Designing a minibinder for a Draconibacterium halophilum protein

The starting design is a 65-residue minibinder that lays a strand and a helix against its target, the radical SAM C-terminal extension domain-containing protein of Draconibacterium halophilum. All structures and binding outcomes here come from a prediction model, not from measurement.

Target sequence, possibly a single domain: MDAINATAKRGIYTGAHLILGLPGESRETILAHADKMNELPITALKLHQLQLVKGTIMAKQMKTNPEWFQFYTADEYIDLTVDFIERLSPDIAIERFVSQSPKDLLISPDWGLKNFEFVAKVEKRLEERGTWQGKLRAKNE

Starting binder: QVKLDRKWFIFFSRNEEDALEAALQLFRERFGDSARRVLRRIEENSDNFELSFQILAQFLWTRLQ

The two are predicted to dock like this:
């Protein structure tokens, strides 16, 4: 399915939302989403972890076929996020790293972290690894 | 404006309310009655953009595999 309405001009605020880690997505596929975001005329990106919500078809599928799902610990998702950020153009502002759903509807994940705590851990991990947004974007060999 | 893709979900809008409404219209056009339950669930929770986004994206995943 091709895009219906693509194209904000460079210099105009345009935001996108992306889930990192839909079922069946390999690490390689997830990281390739950064390359795709770099090709789009977007200025901002909001990242969402996959959230299993009560009453959805996907929540039912998780009970039946848990092997389709990657369940990240917070530490693993922080590393995945840093890996993604390394490939993301520094011209794209990351406006959100994780999202929240109402507690009574959310099945998973529950990492016990507030959004600002998650962001702090990502920033610390970037520093610890000596890396930054865009360091490894598509032109690396 | 809204772009729907089988593997990821992108909204082109600074206003989340407008982005959600545009996505709902595209869902109605693309999927019709087959998305009726999903669309009703979103209308009942319209104040929560993150929840609505998860529900739509997950529905697309199930329909566009």
């Amino acid at each position: 399915m091709d895009a219906i309405n693509a194209t904000a001009k460079r210099g105009i605020y345009t935001g996108a939302h992306l889930i990192l880690g839909l079922p069946g997505e390999s690490r390689e596929t997830i990281l390739a989403h950064a390359d795709k975001m770099n090709e789009l005329p977007i200025t901002a990106l909001k990242l969402h972890q996959l959230q299993l919500v009560k009453g959805t078809i996907m929540a039912k599928q998780m009970k039946t076929n848990p092997e389709w799902f990657q369940f990240y610990t917070a530490d693993e998702y922080i590393d995945l996020t840093v890996d993604f950020i390394e490939r993301l153009s520094p011209d794209i502002a990351i406006e959100r790293f994780v999202s929240q759903s109402p507690k009574d509807l959310l099945i998973s994940p529950d990492w016990g972290l507030k959004n600002f705590e998650f962001v702090a851990k990502v920033e610390k991990r970037l520093e610890e690894r000596g890396t930054w947004q865009g360091k490894l974007r598509a032109k690396n060999e | 404006q809204v772009k729907l893709d089988r593997k990821w979900f992108i909204f082109f809008s600074r206003n989340e309310e407008d982005a959600l409404e545009a996505a709902l219209q595209l869902f109605r056009e693309r999927f019709g009655d087959s998305a009726r339950r999903v669309l009703r669930r979103i209308e009942e929770n319209s104040d929560n953009f993150e929840l609505s986004f998860q529900i739509l994206a997950q529905f697309l995943w199930t329909r566009l595999q």

Target residues are always marked as such; all others belong to the binder. On the strand, W8, I10 and F11 cover a surface that includes target H17, M37 and L40. Along the third helix, L51 meets target V53 and P102, while Q54, Q58 and W61 hydrogen-bond to the target backbone. E16 and E50 form salt bridges with target K46 and R96, respectively. Each mutant is compared with its parent, the best design so far.

1. Q: What does N45Y do in the second helix? A: Computed binding goes up. Asparagine only grazes target L105, whereas tyrosine rests against it, probably because the broad ring offers the leucine more nonpolar surface. N45Y is carried forward.

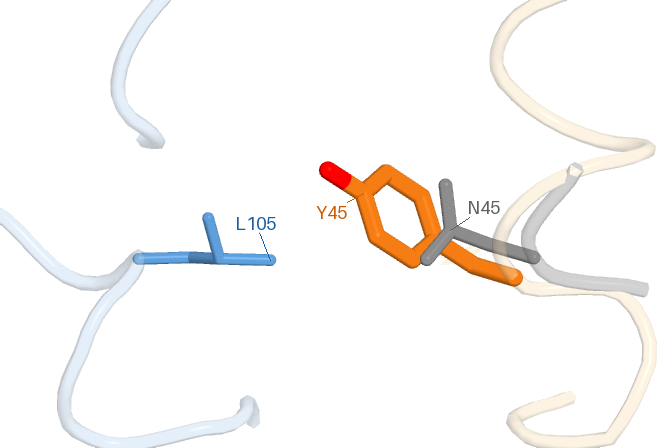
N45Y beside target L105, with the old side chain gray, the new one orange and target residues blue. Here and below, any dashes link polar atoms that lie close in one sampled model; the text goes by what most predictions agree on, which may be fewer bonds.

2. Q: What happens with E16A and Q54D? A: Predicted affinity decreases sharply, and the parent stays. In the parent, E16 pairs with target K46 and Q54 hydrogen-bonds to the backbone of target Q49 and Q51. The mutant cannot be placed reliably. Alanine has no charge and aspartate cannot donate a side-chain hydrogen bond, so either mutation could be responsible.

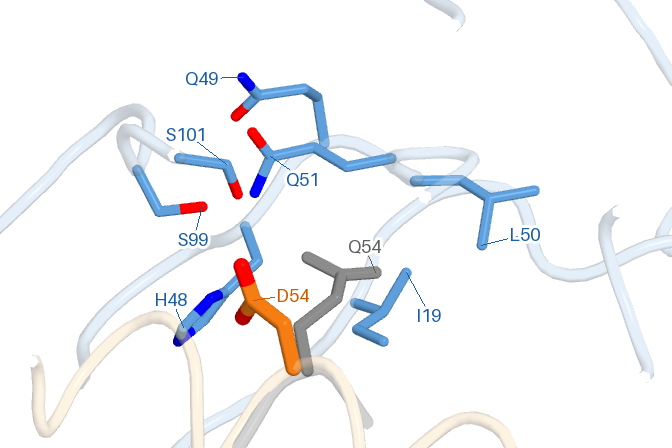
Q54D, with the mutant laid onto the parent's pose, near target I19, H48, Q49 and Q51.

3. Q: How do F12M and L51Q fare? A: The pair is computed to be unfavorable and is dropped. Loop residue 12 leaves target T14 for target L40 and I42, while residue 51 trades target V53 for target S101. Losing leucine's nonpolar contact may outweigh new backbone hydrogen bonds around the strand, though the shifted loop could also matter.

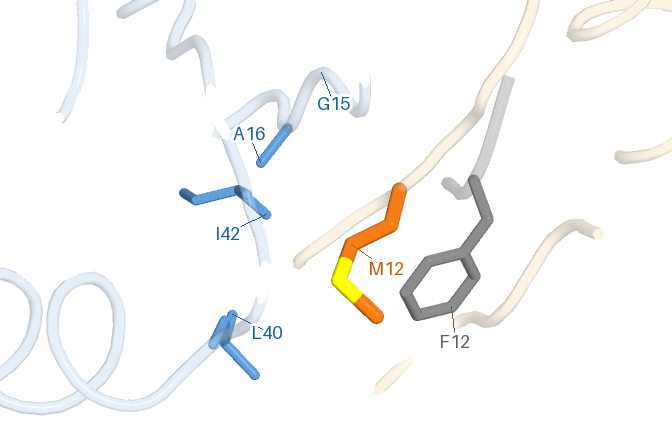
F12M, with the parent laid onto the new pose, near target G15, A16, L40 and I42.

4. Q: What follows from R41V and F53L? A: Computed binding goes down, so neither is kept. Leucine preserves the contact of F53 with target H17, but valine loses arginine's hydrogen bond to the backbone of target K54 and its contact with target G55. That lost reach is a plausible cause, although the two mutations are not separated.

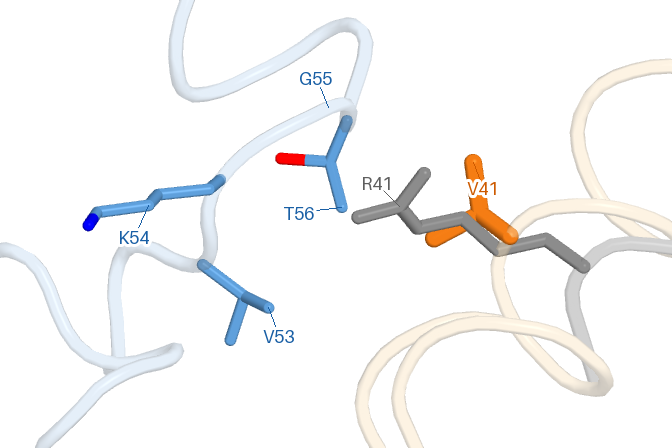
R41V near target V53, K54, G55 and T56.

5. Q: What does Q58I do on its own? A: It is predicted to weaken binding greatly and is discarded. Q58, in the third helix, lies against target L50 and M58 and hydrogen-bonds to the backbone of target Q51. With isoleucine, no dependable binding arrangement emerges, suggesting that the site needs glutamine's polar tip, its slender shape, or both.

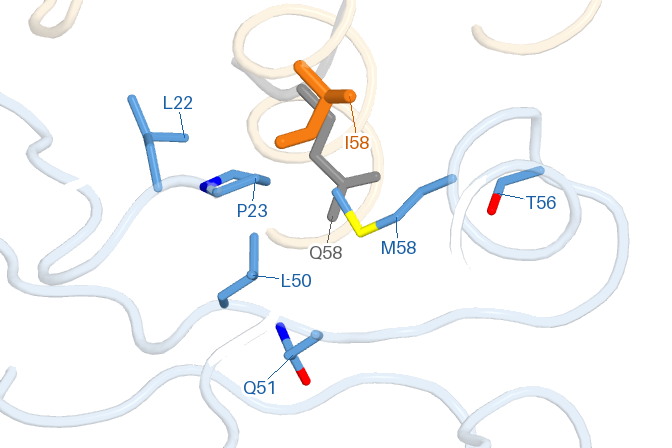
Q58I among target L50, Q51, T56 and M58.

6. Q: What about F12W with R63F? A: The combination is predicted to be harmful, and the parent stands. Tryptophan touches target T14 as phenylalanine does, and residue 63 in the third helix has no lasting target contact in either form. These contacts do not explain the decline.

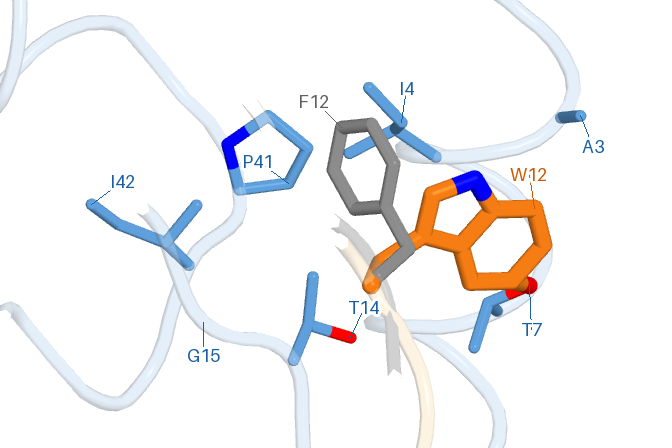
F12W near target T14, G15, P41 and I42.

7. Q: What is the effect of F11Y and E50D? A: Predicted affinity is about the same, so neither is adopted. Tyrosine keeps the strand's backbone hydrogen bond to target G15 and its contact with target H17, adding target Y13 and A16 as neighbors. The shorter aspartate still pairs with target R96. Both seem to preserve the chemistry that matters.

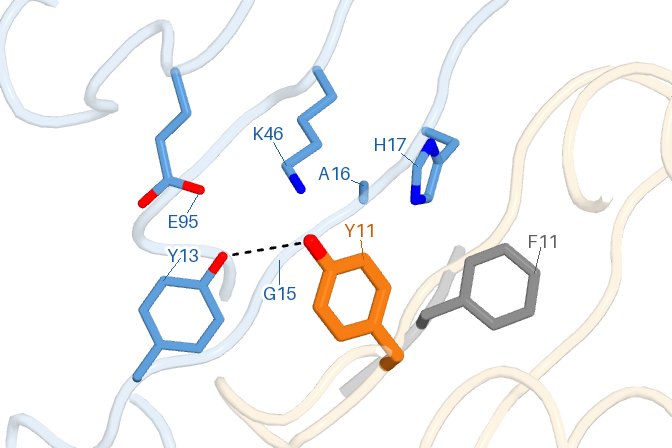
F11Y near target Y13, G15, A16 and H17.

8. Q: How does the design respond to R41Q and Q54K? A: Predicted affinity decreases, and both are set aside. Q41 loses arginine's hydrogen bond to the backbone of target K54. The binder's new lysine bonds to target S99 and Q100 in place of target Q49 and Q51. The new bonds apparently fail to repay the losses at the two sites.

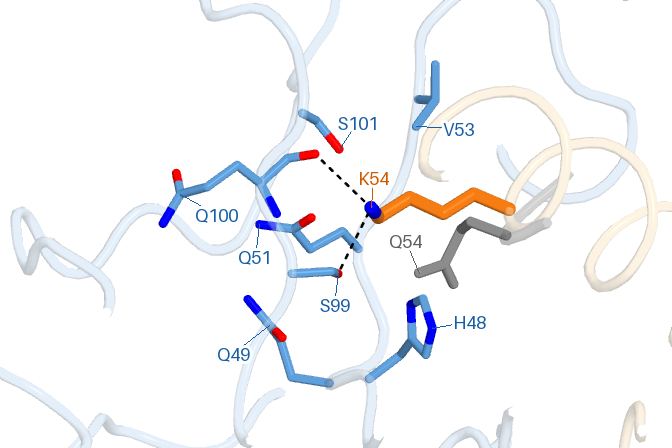
Q54K near target Q49, Q51, S99 and Q100.

9. Q: What comes of R6N and L51F? A: Together they are predicted to strengthen binding, and both enter the parent. Loop residue 6 has no stable target contact before or after. Phenylalanine retains target V53 and P102 and adds target S101, while Y45 now reaches target P102. Fuller packing against these loops is the likelier explanation, but L51F is not tested alone.

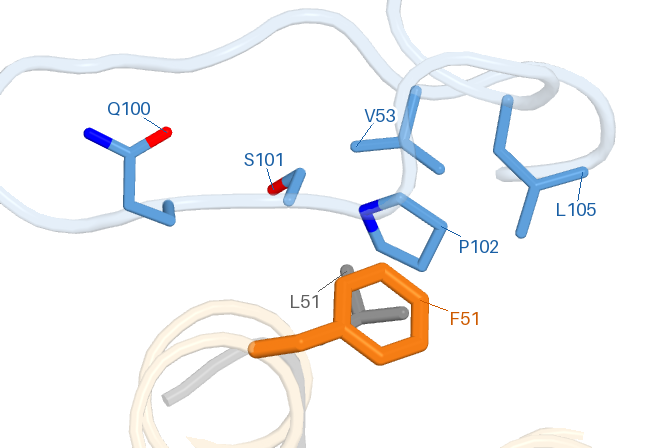
L51F among target V53, S101, P102 and L105.

10. Q: What do the loop mutations N6S and K7Q do? A: Computed binding hardly moves, and the parent is retained. Serine only brushes target L22. Glutamine replaces lysine's salt bridge to target E25 with hydrogen bonds to target E25 and H33, which may be a roughly even exchange.

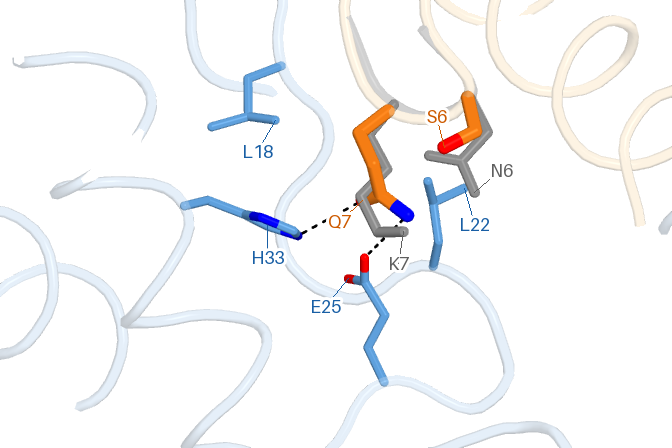
K7Q and N6S near target L18, L22, E25 and H33.

11. Q: How does E50D fare alongside Q54Y? A: The pair is predicted to be harmless, but offers no clear gain and is not kept. D50 holds target R96 and adds a salt bridge to target K46. Tyrosine keeps the hydrogen bond to the backbone of target Q51 but loses those to target H48 and Q49. Its ring, lying against target I19, H48 and Q51, may compensate.

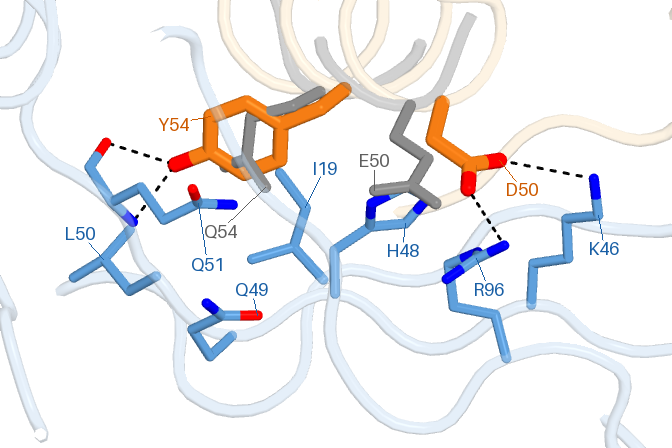
Q54Y and E50D near target I19, K46, H48, Q51 and R96.

12. Q: What happens with F51Q alone? A: Computed binding goes down steeply, so F51 stays. The ring sits against target V53, S101 and P102, whereas glutamine merely skims target Q100 through P102. Y45 also loses target P102, and R41 its bond to target K54. Nonpolar bulk here appears to support the surrounding interface.

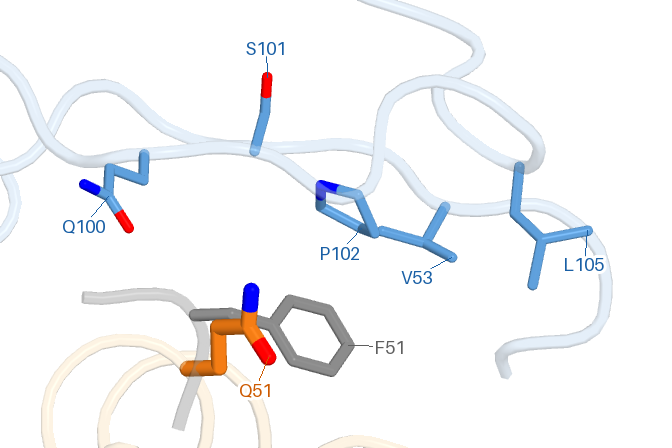
F51Q near target V53, Q100, S101 and P102.

13. Q: What is the result of K7W and E16Y? A: They are computed to be strongly unfavorable and are rejected. The salt bridges to target E25 and K46 both vanish. Tryptophan makes only glancing contact with target H17 and L18, and tyrosine, in the first helix, settles on target H17. The rings seem poor substitutes for the charges, though each one's share is unknown.

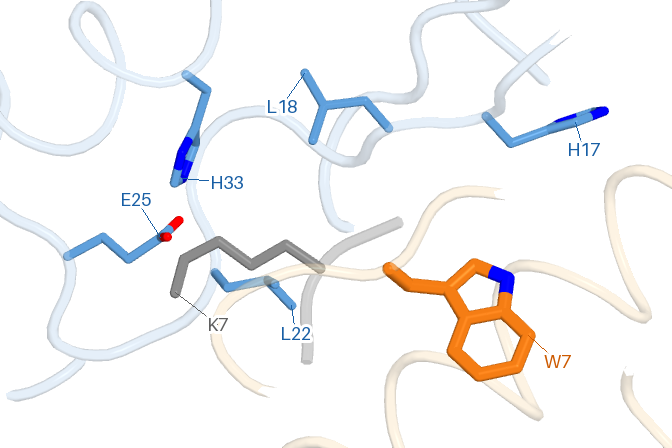
K7W near target H17, L18, E25 and H33.

14. Q: How do F11Y and W61Y compare with the parent? A: Predicted affinity is essentially unchanged, and the parent remains. Y11 preserves the backbone bond to target G15. Y61 covers target L22, P23 and M58 as tryptophan does and adds a hydrogen bond to the backbone of target P23. Both sites seem to accept another aromatic ring.

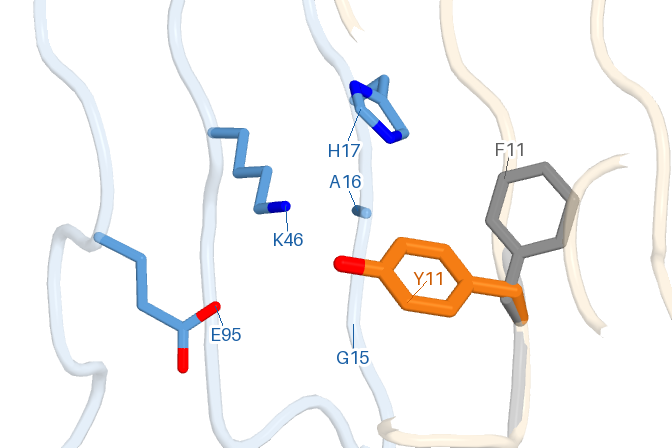
F11Y beside target G15, A16, H17 and K46.

15. Q: What do F12R and S13M change in the loop after the strand? A: Computed binding stays about level, so neither is carried forward. Arginine hydrogen-bonds to target T14, where phenylalanine simply rests, and M13 gains a backbone bond with target Y13 as R14 loses its contact there. These exchanges may cancel.

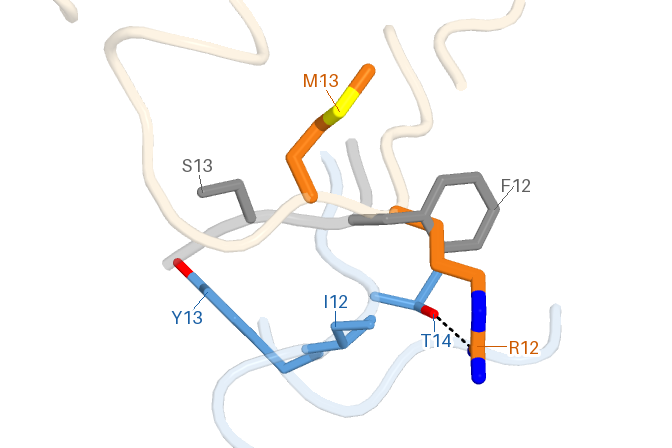
F12R and S13M beside target I12, Y13 and T14.

16. Q: What about I55L and A57G in the third helix? A: Predicted affinity increases, and this mutant becomes the parent. Residue 55 gives up target V53 and scarcely reaches target T56, while glycine loses most of alanine's contact with target I19. W61 gains target W68, so the helix may settle differently, but the contacts offer no clear explanation.

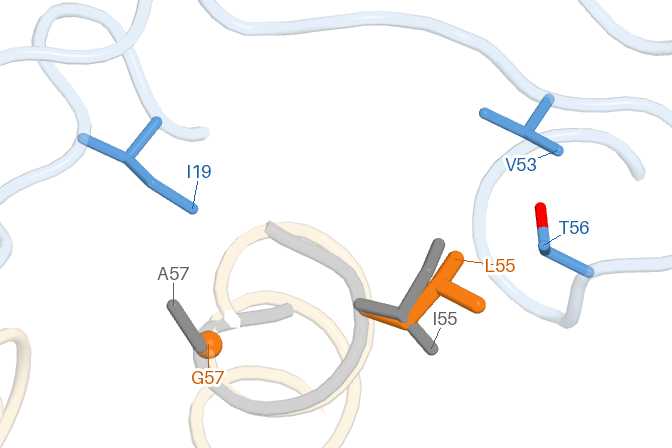
I55L and A57G near target I19, V53 and T56.

17. Q: What follows from K7Y and Q54Y? A: The pair is computed to be about neutral and is not adopted. Y7 exchanges the salt bridge with target E25 for packing against target L18 and H33. Y54 again keeps the bond to the backbone of target Q51 while losing those to target H48 and Q49. Ring contacts may offset the lost polar ones.

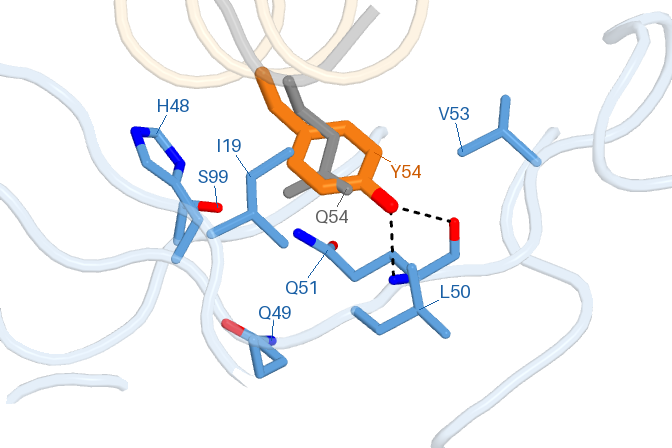
Q54Y among target I19, H48, L50 and Q51.

18. Q: How do E16Y and R41I fare? A: They are predicted to weaken binding, leaving the parent in place. Tyrosine hydrogen-bonds to target K46 and E95 but cannot reproduce glutamate's salt bridge, and isoleucine loses arginine's bond to the backbone of target K54. Either loss could account for the decline.

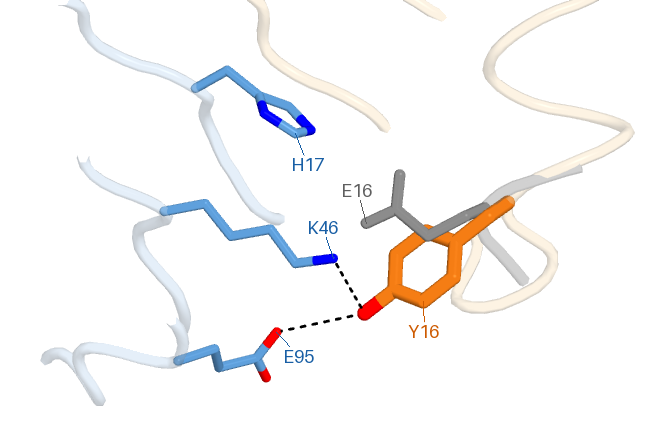
E16Y near target H17, K46 and E95.

19. Q: What is the effect of F9I with W61Y? A: The combination is predicted to be helpful, and both are kept. Isoleucine loses the ring's contact with target H17 but keeps the backbone bond to it. Y61 gives up target W68 and hydrogen-bonds to the backbone of target P23. Since W61Y makes little difference alongside F11Y, isoleucine's preference for strands may contribute, but neither mutation is isolated.

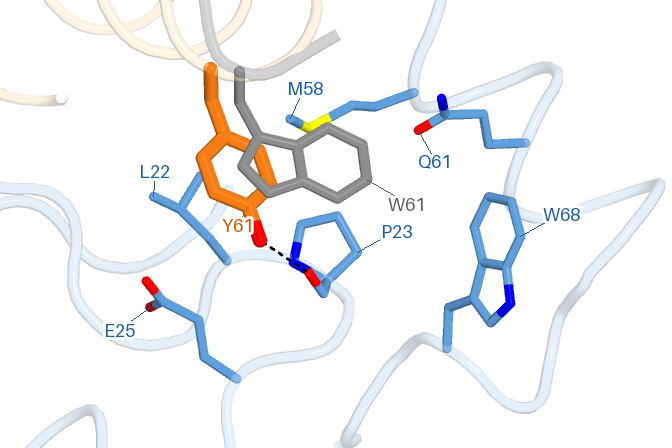
W61Y near target L22, P23, M58 and W68.

The best design overall carries R6N, F9I, N45Y, L51F, I55L, A57G and W61Y. Its computed binding is far better than that of the starting design, and its interface is predicted with confidence.

Final binder: QVKLDNKWIIFFSRNEEDALEAALQLFRERFGDSARRVLRRIEEYSDNFEFSFQLLGQFLYTRLQ

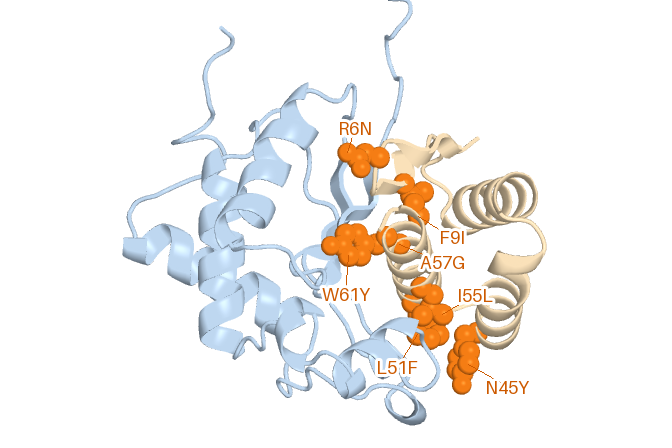
The final complex, with the target pale blue, the binder pale orange and side chains that differ from the start as orange spheres.

Against this target, the predictions favor a strand whose backbone pairs with target G15 and H17, with W8 against target M37 and L40 and an aromatic ring at position 11. They also favor rings on the helices: tyrosine at 45 against target L105, phenylalanine at 51 against target V53 and P102, and tyrosine or tryptophan at 61 over target L22, P23 and M58.

The favored polar contacts come from glutamine at 58 and glutamine or tyrosine at 54, both bonding to the backbone of target Q51, and from an acid at 50 facing target R96. Glutamate at 16 and arginine at 41 also look worth keeping, although that evidence comes only from paired mutations.

The predictions argue most directly against isoleucine at 58 and glutamine at 51. With less certainty, they also disfavor aspartate or lysine at 54 and removing the salt bridges at 7 and 16 together.